# Fitting a nanobody to a glyoxalase

On this glyoxalase from Bacteroidota, a glutamate sits in a short helical turn, flanked by a proline and a leucine. Here a nanobody is mutated, round by round, against the surface around it. Structures and effects on binding are all computed, reflecting a prediction model's judgment of each interface rather than any measurement.

Target sequence: MIKGLFETHIEVSNMEEAIAFYSNILNLELAHIDHPRRIAFLWLTPAKKAMLGLWEKPSPIQKRHFAFQCDLEFIRDSAVSWLEKNDLKPYNFLNNGSAEPMVFAWMPAIAIYFDDPDGNSLEFISMLEGQGLPELGVINYVDWLKITETIQKPT

Starting nanobody: QVQLVESGGGLVQAGGSLKVSCAASGRTSSLSFMAWFRQAPGKEREFVSGITRRGRTLYADSVKGRFTISRDNTKNTVSLQMDSLKPEDTAVYYCAAIEQVLGSLSAPENYDYWGQGTQVTVSS

Co-folded model of the target and the binder:
């Protein structure tokens, strides 16, 4: 049976610039370049369990969205400043002018968004402990902790 | 549409108890979260306590352990039992509700419906 998503593709307008972004900035490992099709394949996990394909297309490209699985501690404590240090613009699901990571209470998961150079929407996401609350929508992490009685560890 | 009507306010001595209630009518099945806010003279409206449709509760730090929120889905009411009352609990208490939670539960601007408020006065 299906064990997970192994590969997806996104369109990029310049393959060499996209490789630099995804490998040098996001630290993904370049696995292979298919020159006839103009696709660069990158590994997403250390165990070679998933791939991202960067498919070069003429502008304008068709924008897509996908999410990278990350550690909770990274998203909670570091991701916003990390993105800003790399000249990226973090935003949350509400797109409310704040960069505060937000919680999808039904999942449950915490997430933050940013765009690649072509405007593809990228996301850092981590599952949270505990039962989801499908009657809630998107809340901040402090409210999630209080309503689920989870004690936040000191940073 | 939803209408919220508070009741049960009054005057009570410090250390005493009081229960305020909020009756919801209209399309109440659409409400995901109901809450109490309070506003003292010259102060901003502040979050006190809230409860989800399925009974999960949230309390402001200043009232945790003294106040208890509860919900009766058959009567569409939310009640706030206030024990060990202090003069600083004196305020107009407002019932509020959200259809879809999109943001902070403590931010008044995220609430879709409001009651008219009920006065709670705690004397020394």
């Amino acid at each position: 049976m299906i064990k997970g998503l192994f590969e997806t593709h996104i369109e990029v307008s310049n393959m060499e610039e996209a490789i630099a972004f995804y490998s040098n900035i996001l630290n993904l490992e370049l696995a292979h370049i298919d020159h006839p099709r103009r696709i660069a394949f990158l590994w997403l996990t250390p165990a070679k369990k998933a791939m991202l394909g960067l498919w070069e297309k003429p502008s304008p490209i068709q924008k897509r969205h996908f999410a990278f699985q990350c550690d909770l501690e990274f998203i909670r404590d570091s991701a916003v400043s990390w993105l800003e240090k790399n000249d990226l613009k973090p935003y949350n699901f509400l797109n409310n002018g704040s960069a505060e990571p937000m919680v999808f209470a039904w999942m449950p998961a915490i997430a933050i968004y940013f765009d690649d150079p072509d405007g593809n929407s990228l996301e850092f996401i981590s599952m949270l402990e505990g039962q989801g609350l499908p009657e809630l929508g998107v809340i901040n992490y402090v409210d999630w902790l209080k309503i689920t009685e989870t004690i936040q560890k000191p940073t | 549409q939803v209408q919220l009507v508070e009741s049960g306010g009054g005057l009570v001595q410090a250390g005493g108890s009081l229960k305020v209630s909020c009756a919801a009518s209209g399309r109440t099945s659409s409400l995901s979260f109901m809450a109490w806010f309070r506003q003292a003279p010259g102060k901003e409206r502040e979050f006190v306590s809230g409860i989800t449709r399925r009974g999960r509760t949230l309390y402001a730090d200043s009232v945790k352990g003294r106040f208890t929120i509860s919900r009766d889905n058959t009567k569409n009411t939310v009640s706030l039992q206030m024990d060990s009352l202090k003069p600083e609990d004196t305020a107009v208490y407002y019932c509020a509700a959200i259809e879809q939670v999109l943001g902070s539960l403590s931010a008044p601007e995220n609430y879709d419906y409001w009651g008219q408020g009920t006065q709670v006065t705690v004397s020394s």

Numbering runs sequentially along each chain, not by an antibody scheme. Mutated residues belong to the nanobody, and the residues they touch belong to the target.

## The loops around Glu135

Round 1: what do Arg54→Lys, Arg56→Tyr, Val101→Pro and Leu102→Arg do together? In CDR2, Arg54 rests on target Glu135, and Arg56 on Leu133 and Ile147. In CDR3, Val101 touches Leu136 and Ile139 and pairs backbones with Val138, while Leu102 touches Leu94 and Val138.

Result: the modelled interface improves, making this the running best. The backbones of binder Arg53 and Lys54 now hydrogen-bond to Glu135. Tyr56 covers Leu133 and Ile151, Pro101 meets Glu135 and Leu136 while keeping the backbone pairing, and Arg102 retains Leu94. An aromatic ring plausibly suits the greasy patch, and proline may stiffen CDR3, but the credit is shared.

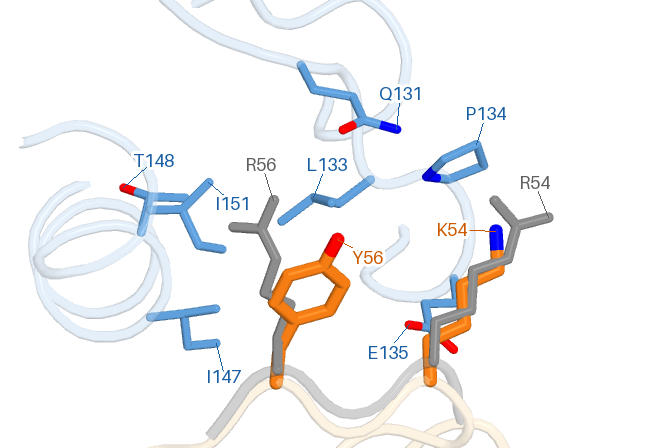
Arg56→Tyr and Arg54→Lys near target Leu133, Glu135 and Ile151, with old side chains gray, new ones orange and target residues blue. Throughout, dashed lines are the polar contacts of just the one model drawn; the discussion ignores those that don't recur across predictions.

Round 2: how do Tyr56→Arg and Pro101→Gly fare? Tyr56 lies on Leu133 and Ile151, and Pro101 on Glu135 and Leu136.

Result: the variant ranks far lower. Arg56 keeps only Leu133, and Gly101 makes only backbone bonds. Binder residues 53 and 54 lose their bonds to Glu135, perhaps because less packing loosens both loops.

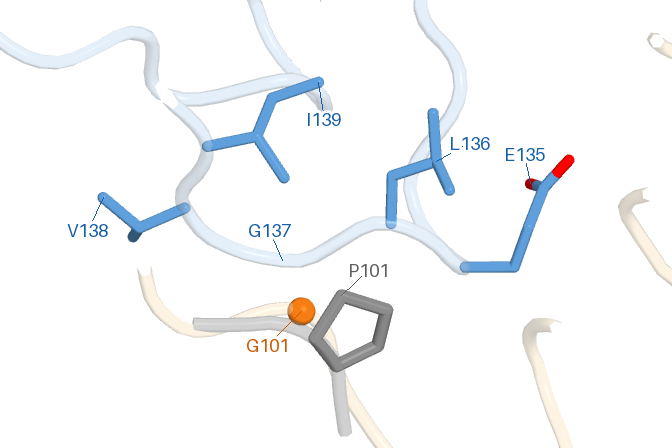
Pro101→Gly beside target Glu135, Leu136 and Val138.

Round 3: what about Lys54→Arg, Tyr56→His, Leu58→Arg and Arg102→Leu? The old residues touch, respectively, Glu135, Leu133 and Ile151, Lys146 and Ile147, and Leu94.

Result: the set is predicted to be deleterious. Arg58 gains a salt bridge to Asp143 and Leu102 regains Val138, but Arg54 lacks the backbone bond to Glu135 and His56 leaves Leu133. An exposed salt bridge may be poor compensation.

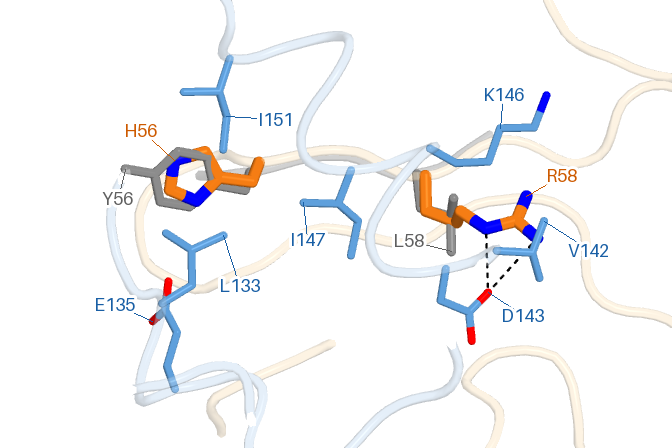
Tyr56→His and Leu58→Arg near target Leu133, Asp143, Lys146 and Ile147.

## CDR3 and its CDR1 neighbor

Round 4: what follows from Pro101→Ser with Leu105→Phe? Pro101 sits against Glu135 and Leu136. Leu105 touches Ile139 and Asp143, with a backbone bond to the latter.

Result: a much weaker binder is expected. Phe105 adds Ile147 and Ser101 bonds to the Leu136 backbone, but position 101 no longer pairs with Val138. The CDR2 backbone bonds to Glu135 also go, suggesting a shifted fit.

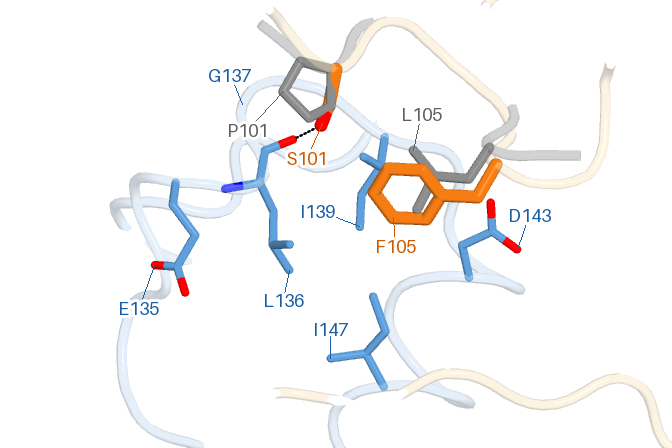
Leu105→Phe and Pro101→Ser near target Leu136, Ile139, Asp143 and Ile147.

Round 5: and Ser32→Arg with Pro101→Gly? Both Ser32, in CDR1, and Pro101 lean on Glu135.

Result: the modelled interface deteriorates sharply. Arg32 touches Glu135 without forming a salt bridge, Gly101 has no stable contact, and the CDR2 backbone bonds to Glu135 disappear. A nearby positive charge apparently cannot replace a close fit.

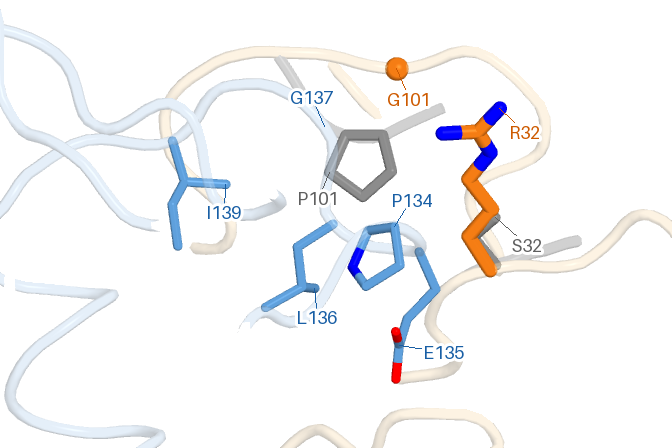
Pro101→Gly and Ser32→Arg around target Glu135 and Leu136.

Round 6: what happens with Ser32→Tyr and Leu105→Pro? Ser32 contacts Glu135, while Leu105 contacts Ile139 and bonds through its backbone to Asp143.

Result: the pair ranks far lower, and the nanobody cannot be placed reliably. Proline has no backbone NH to offer Asp143, a possible cause, though tyrosine's bulk could also matter.

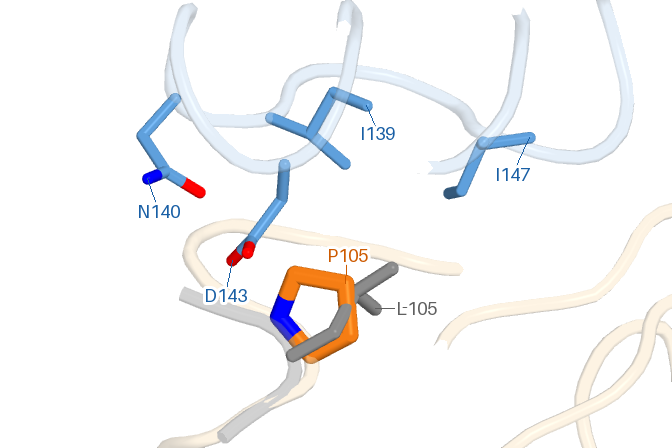
Leu105→Pro near target Ile139, Asn140 and Asp143.

Round 7: what of Ser32→Lys, Arg53→His, Arg102→Phe and Gly103→Met? Ser32 and the Arg53 backbone engage Glu135, Arg102 touches Leu94, and Gly103 pairs backbones with Val138.

Result: these are expected to reduce affinity greatly, and again no trustworthy binding arrangement emerges. A side chain at 103 might obstruct the backbone pairing, but no mutation can be singled out.

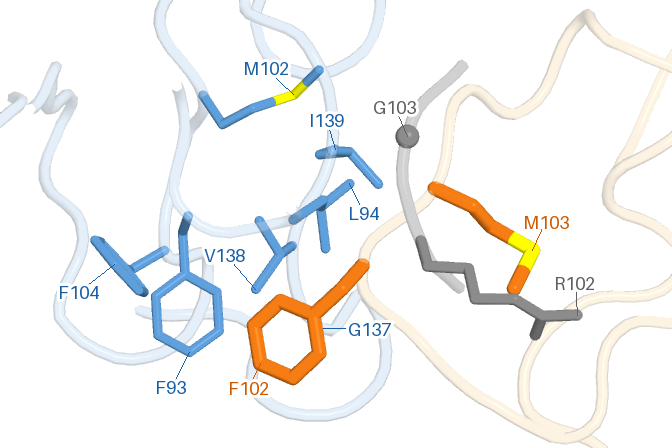
Gly103→Met and Arg102→Phe, laid onto the earlier design's pose, near target Leu94, Met102 and Val138.

Round 8: how do Ser32→His and Arg53→Tyr compare? Ser32 rests on Glu135, which also accepts a bond from the Arg53 backbone.

Result: the pair is predicted to be neutral and is not kept. His32 still contacts Glu135, while Tyr53 only grazes it. Position 32 can apparently hold a ring, and the bond from 53 seems dispensable here.

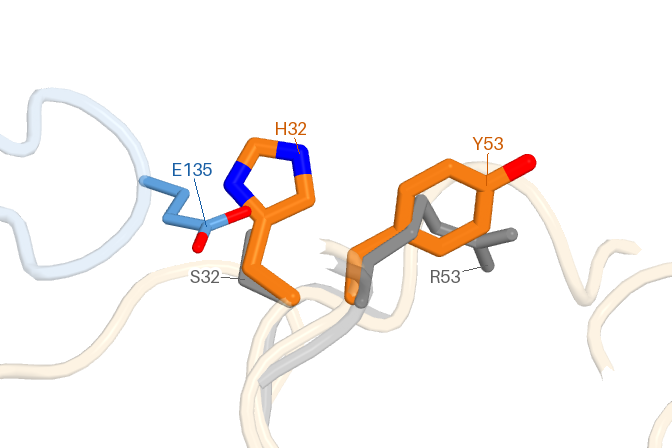
Ser32→His and Arg53→Tyr beside target Glu135.

## Glu135 and the nearby helix

Round 9: what do Thr52→Leu and Thr57→Val bring? Thr52 hydrogen-bonds to Glu135 and touches Leu136, while Thr57 brushes Lys146 and Ile147.

Result: the design is expected to be a weaker binder. Leu52 adds Ile147 and Val57 reaches Thr150, but the bonds from 52 and 53 to Glu135 vanish. The carboxylate probably misses threonine's hydroxyl.

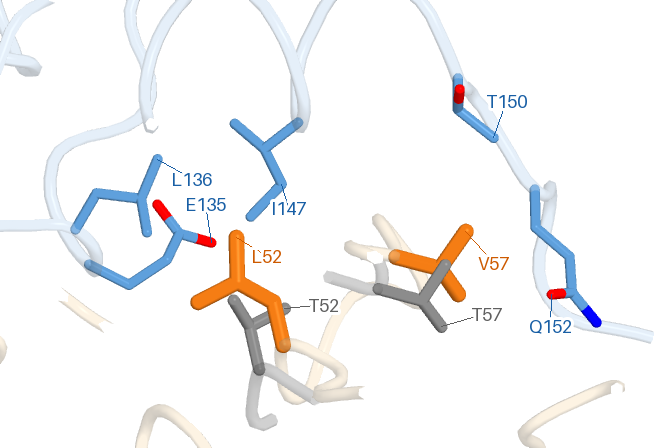
Thr52→Leu and Thr57→Val near target Glu135, Ile147 and Thr150.

Round 10: where do Ser32→Val and Pro101→Ser lead? Both old residues touch Glu135, and Pro101 also meets Leu136 and Val138.

Result: the variant ranks lower. Val32 keeps its contact, while Ser101 again trades the Val138 pairing for a bond to the Leu136 backbone. The drop is smaller than in round 4, so the accompanying mutation seems to matter too.

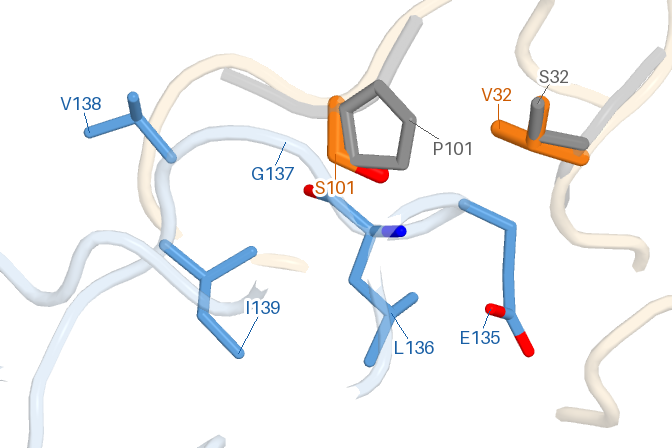
Pro101→Ser and Ser32→Val near target Glu135, Leu136 and Val138.

Round 11: what about Ser29→Asp with Pro101→Gly? Ser29 has no lasting target contact, whereas Pro101 lies against Glu135 and Leu136.

Result: the modelled interface deteriorates. Asp29 stays clear of the target, and Gly101 makes backbone bonds only. Binder residues 52, 53 and 54 all lose their bonds to Glu135. This recurring disturbance with glycine suggests that proline helps seat CDR2 as well.

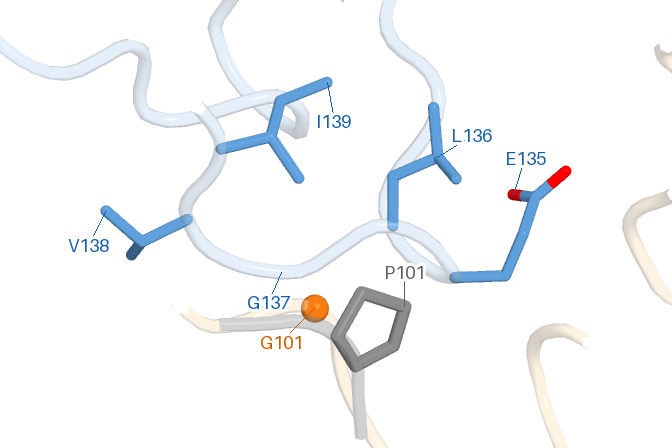
Pro101→Gly against target Glu135, Leu136, Gly137 and Val138.

Round 12: how do Thr52→Arg and Leu58→Asp behave? Thr52 bonds to Glu135, and Leu58 lies on Lys146 and Ile147.

Result: the pair is predicted to be strongly deleterious, with no dependable placement on the target. The charges look complementary, but arginine may crowd threonine's niche, and aspartate would bring a charge close to Ile147 and Asp143.

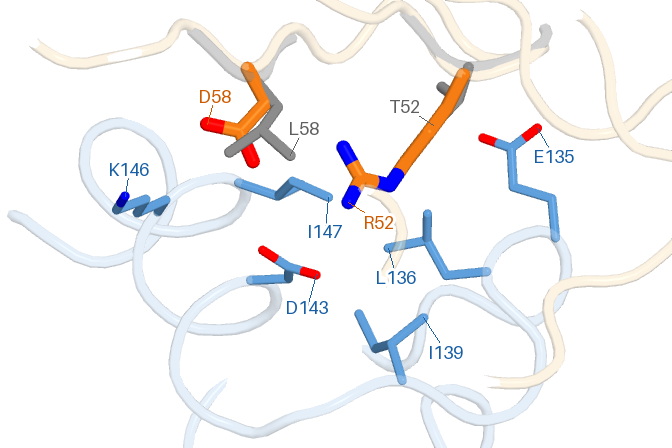
Thr52→Arg and Leu58→Asp, laid onto the earlier design's pose, near target Glu135, Asp143, Lys146 and Ile147.

## The rim and the CDR3 contacts

Round 13: what comes of Thr57→Leu and Asn110→Ile? Thr57 skims Lys146 and Ile147, and Asn110 makes no consistent contact.

Result: the pair is expected to enhance affinity and becomes the running best. Leu57 adds only a light touch on Thr150, and Ile110 stays off the target. The contacts do little to explain the gain.

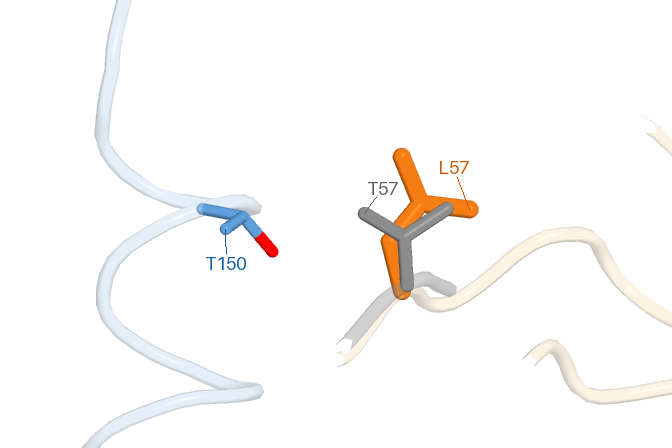
Thr57→Leu beside target Thr150.

Round 14: and Ser32→Pro with Ser106→Leu? In the running best, Ser32 hydrogen-bonds to the Glu135 backbone, and Ser106 just brushes Asp143.

Result: the variant ranks lower. Pro32 touches Glu135 without that bond, and Leu106 remains marginal. The lost bond or a constrained CDR1 may outweigh new contacts from Tyr56 to Ile147 and Gly103 to Asn140.

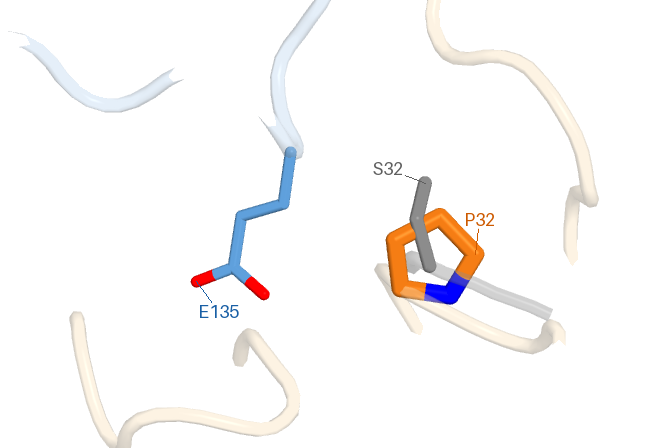
Ser32→Pro beside target Glu135.

Round 15: what do Tyr56→Leu, Leu58→Tyr, Pro101→Asn and Arg102→Leu do? Tyr56 covers Leu133 and Ile151, Leu58 covers Lys146 and Ile147, Pro101 meets Leu136 and Val138, and Arg102 touches Leu94.

Result: a far weaker binder is expected. Tyr58 bonds to Asp143 and Asn101 to the Glu135 and Leu136 backbones, while Leu56 adds Ile147 and Leu102 adds Val138. However, Tyr58 leaves Ile147, Thr52 leaves Leu136, and Lys54 loses its bond to Glu135. The new bonds seem to come at the expense of the central fit.

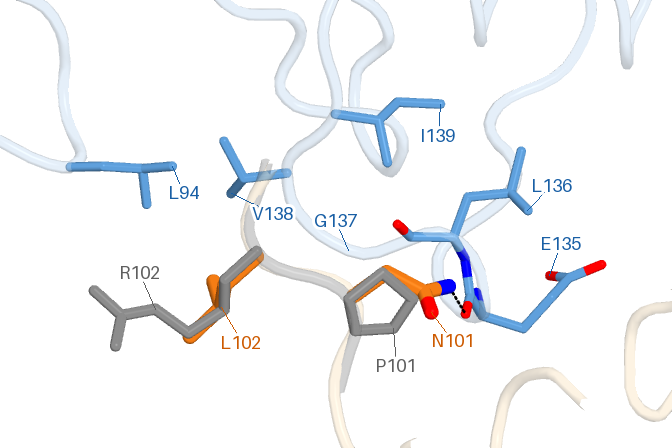
Pro101→Asn and Arg102→Leu near target Leu94, Glu135, Leu136 and Val138.

Round 16: how do Tyr59→Ile and Ser104→His fare? Tyr59 has no persistent contact, and Ser104 only grazes Asn140 and Asp143.

Result: the pair is predicted to be beneficial and is kept. His104 hydrogen-bonds to target Glu100 and rests against it and Asn140. Its longer polar side chain is the likely contributor, although Ile59, still off the target, could act indirectly.

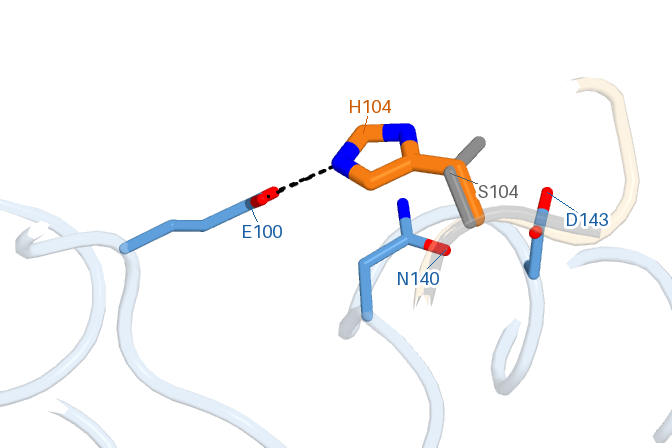
Ser104→His near target Glu100, Asn140 and Asp143.

## What the target wants

The best design overall carries the mutations of rounds 1, 13 and 16. It ranks far higher than the start, with a confidently predicted interface.

Final nanobody: QVQLVESGGGLVQAGGSLKVSCAASGRTSSLSFMAWFRQAPGKEREFVSGITRKGYLLIADSVKGRFTISRDNTKNTVSLQMDSLKPEDTAVYYCAAIEQPRGHLSAPEIYDYWGQGTQVTVSS

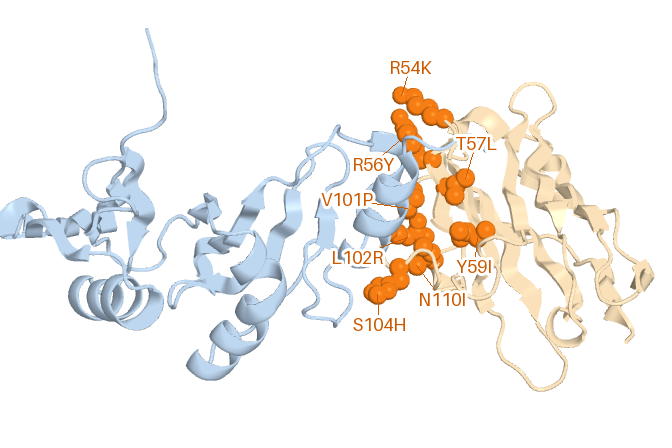
The whole final complex, with the target pale blue, the nanobody pale orange and side chains that differ from the start as orange spheres.

The predictions favor surrounding target Glu135 with compact hydrogen-bonding groups: the Thr52 hydroxyl and the CDR2 backbone at 53 and 54, with Ser32 nearby. In CDR3 they favor Pro101 on Leu136, with both Pro101 and Gly103 pairing backbones with Val138. Leu105 supplies nonpolar contact with Ile139 and a backbone bond to Asp143.

Around this core, the preferred designs put an aromatic Tyr56 on Leu133 and Ile151, leucines at 57 and 58 along the target's helix, Arg102 on Leu94, and a polar His104 beside Glu100.

Every mutation came with others, so individual preferences remain inferences. Still, the predictions argue against giving up Pro101, enlarging Thr52 or Gly103, placing proline at 105, or making position 58 charged or polar. New salt bridges and hydrogen bonds do not appear to pay when the fit around Glu135 is disturbed.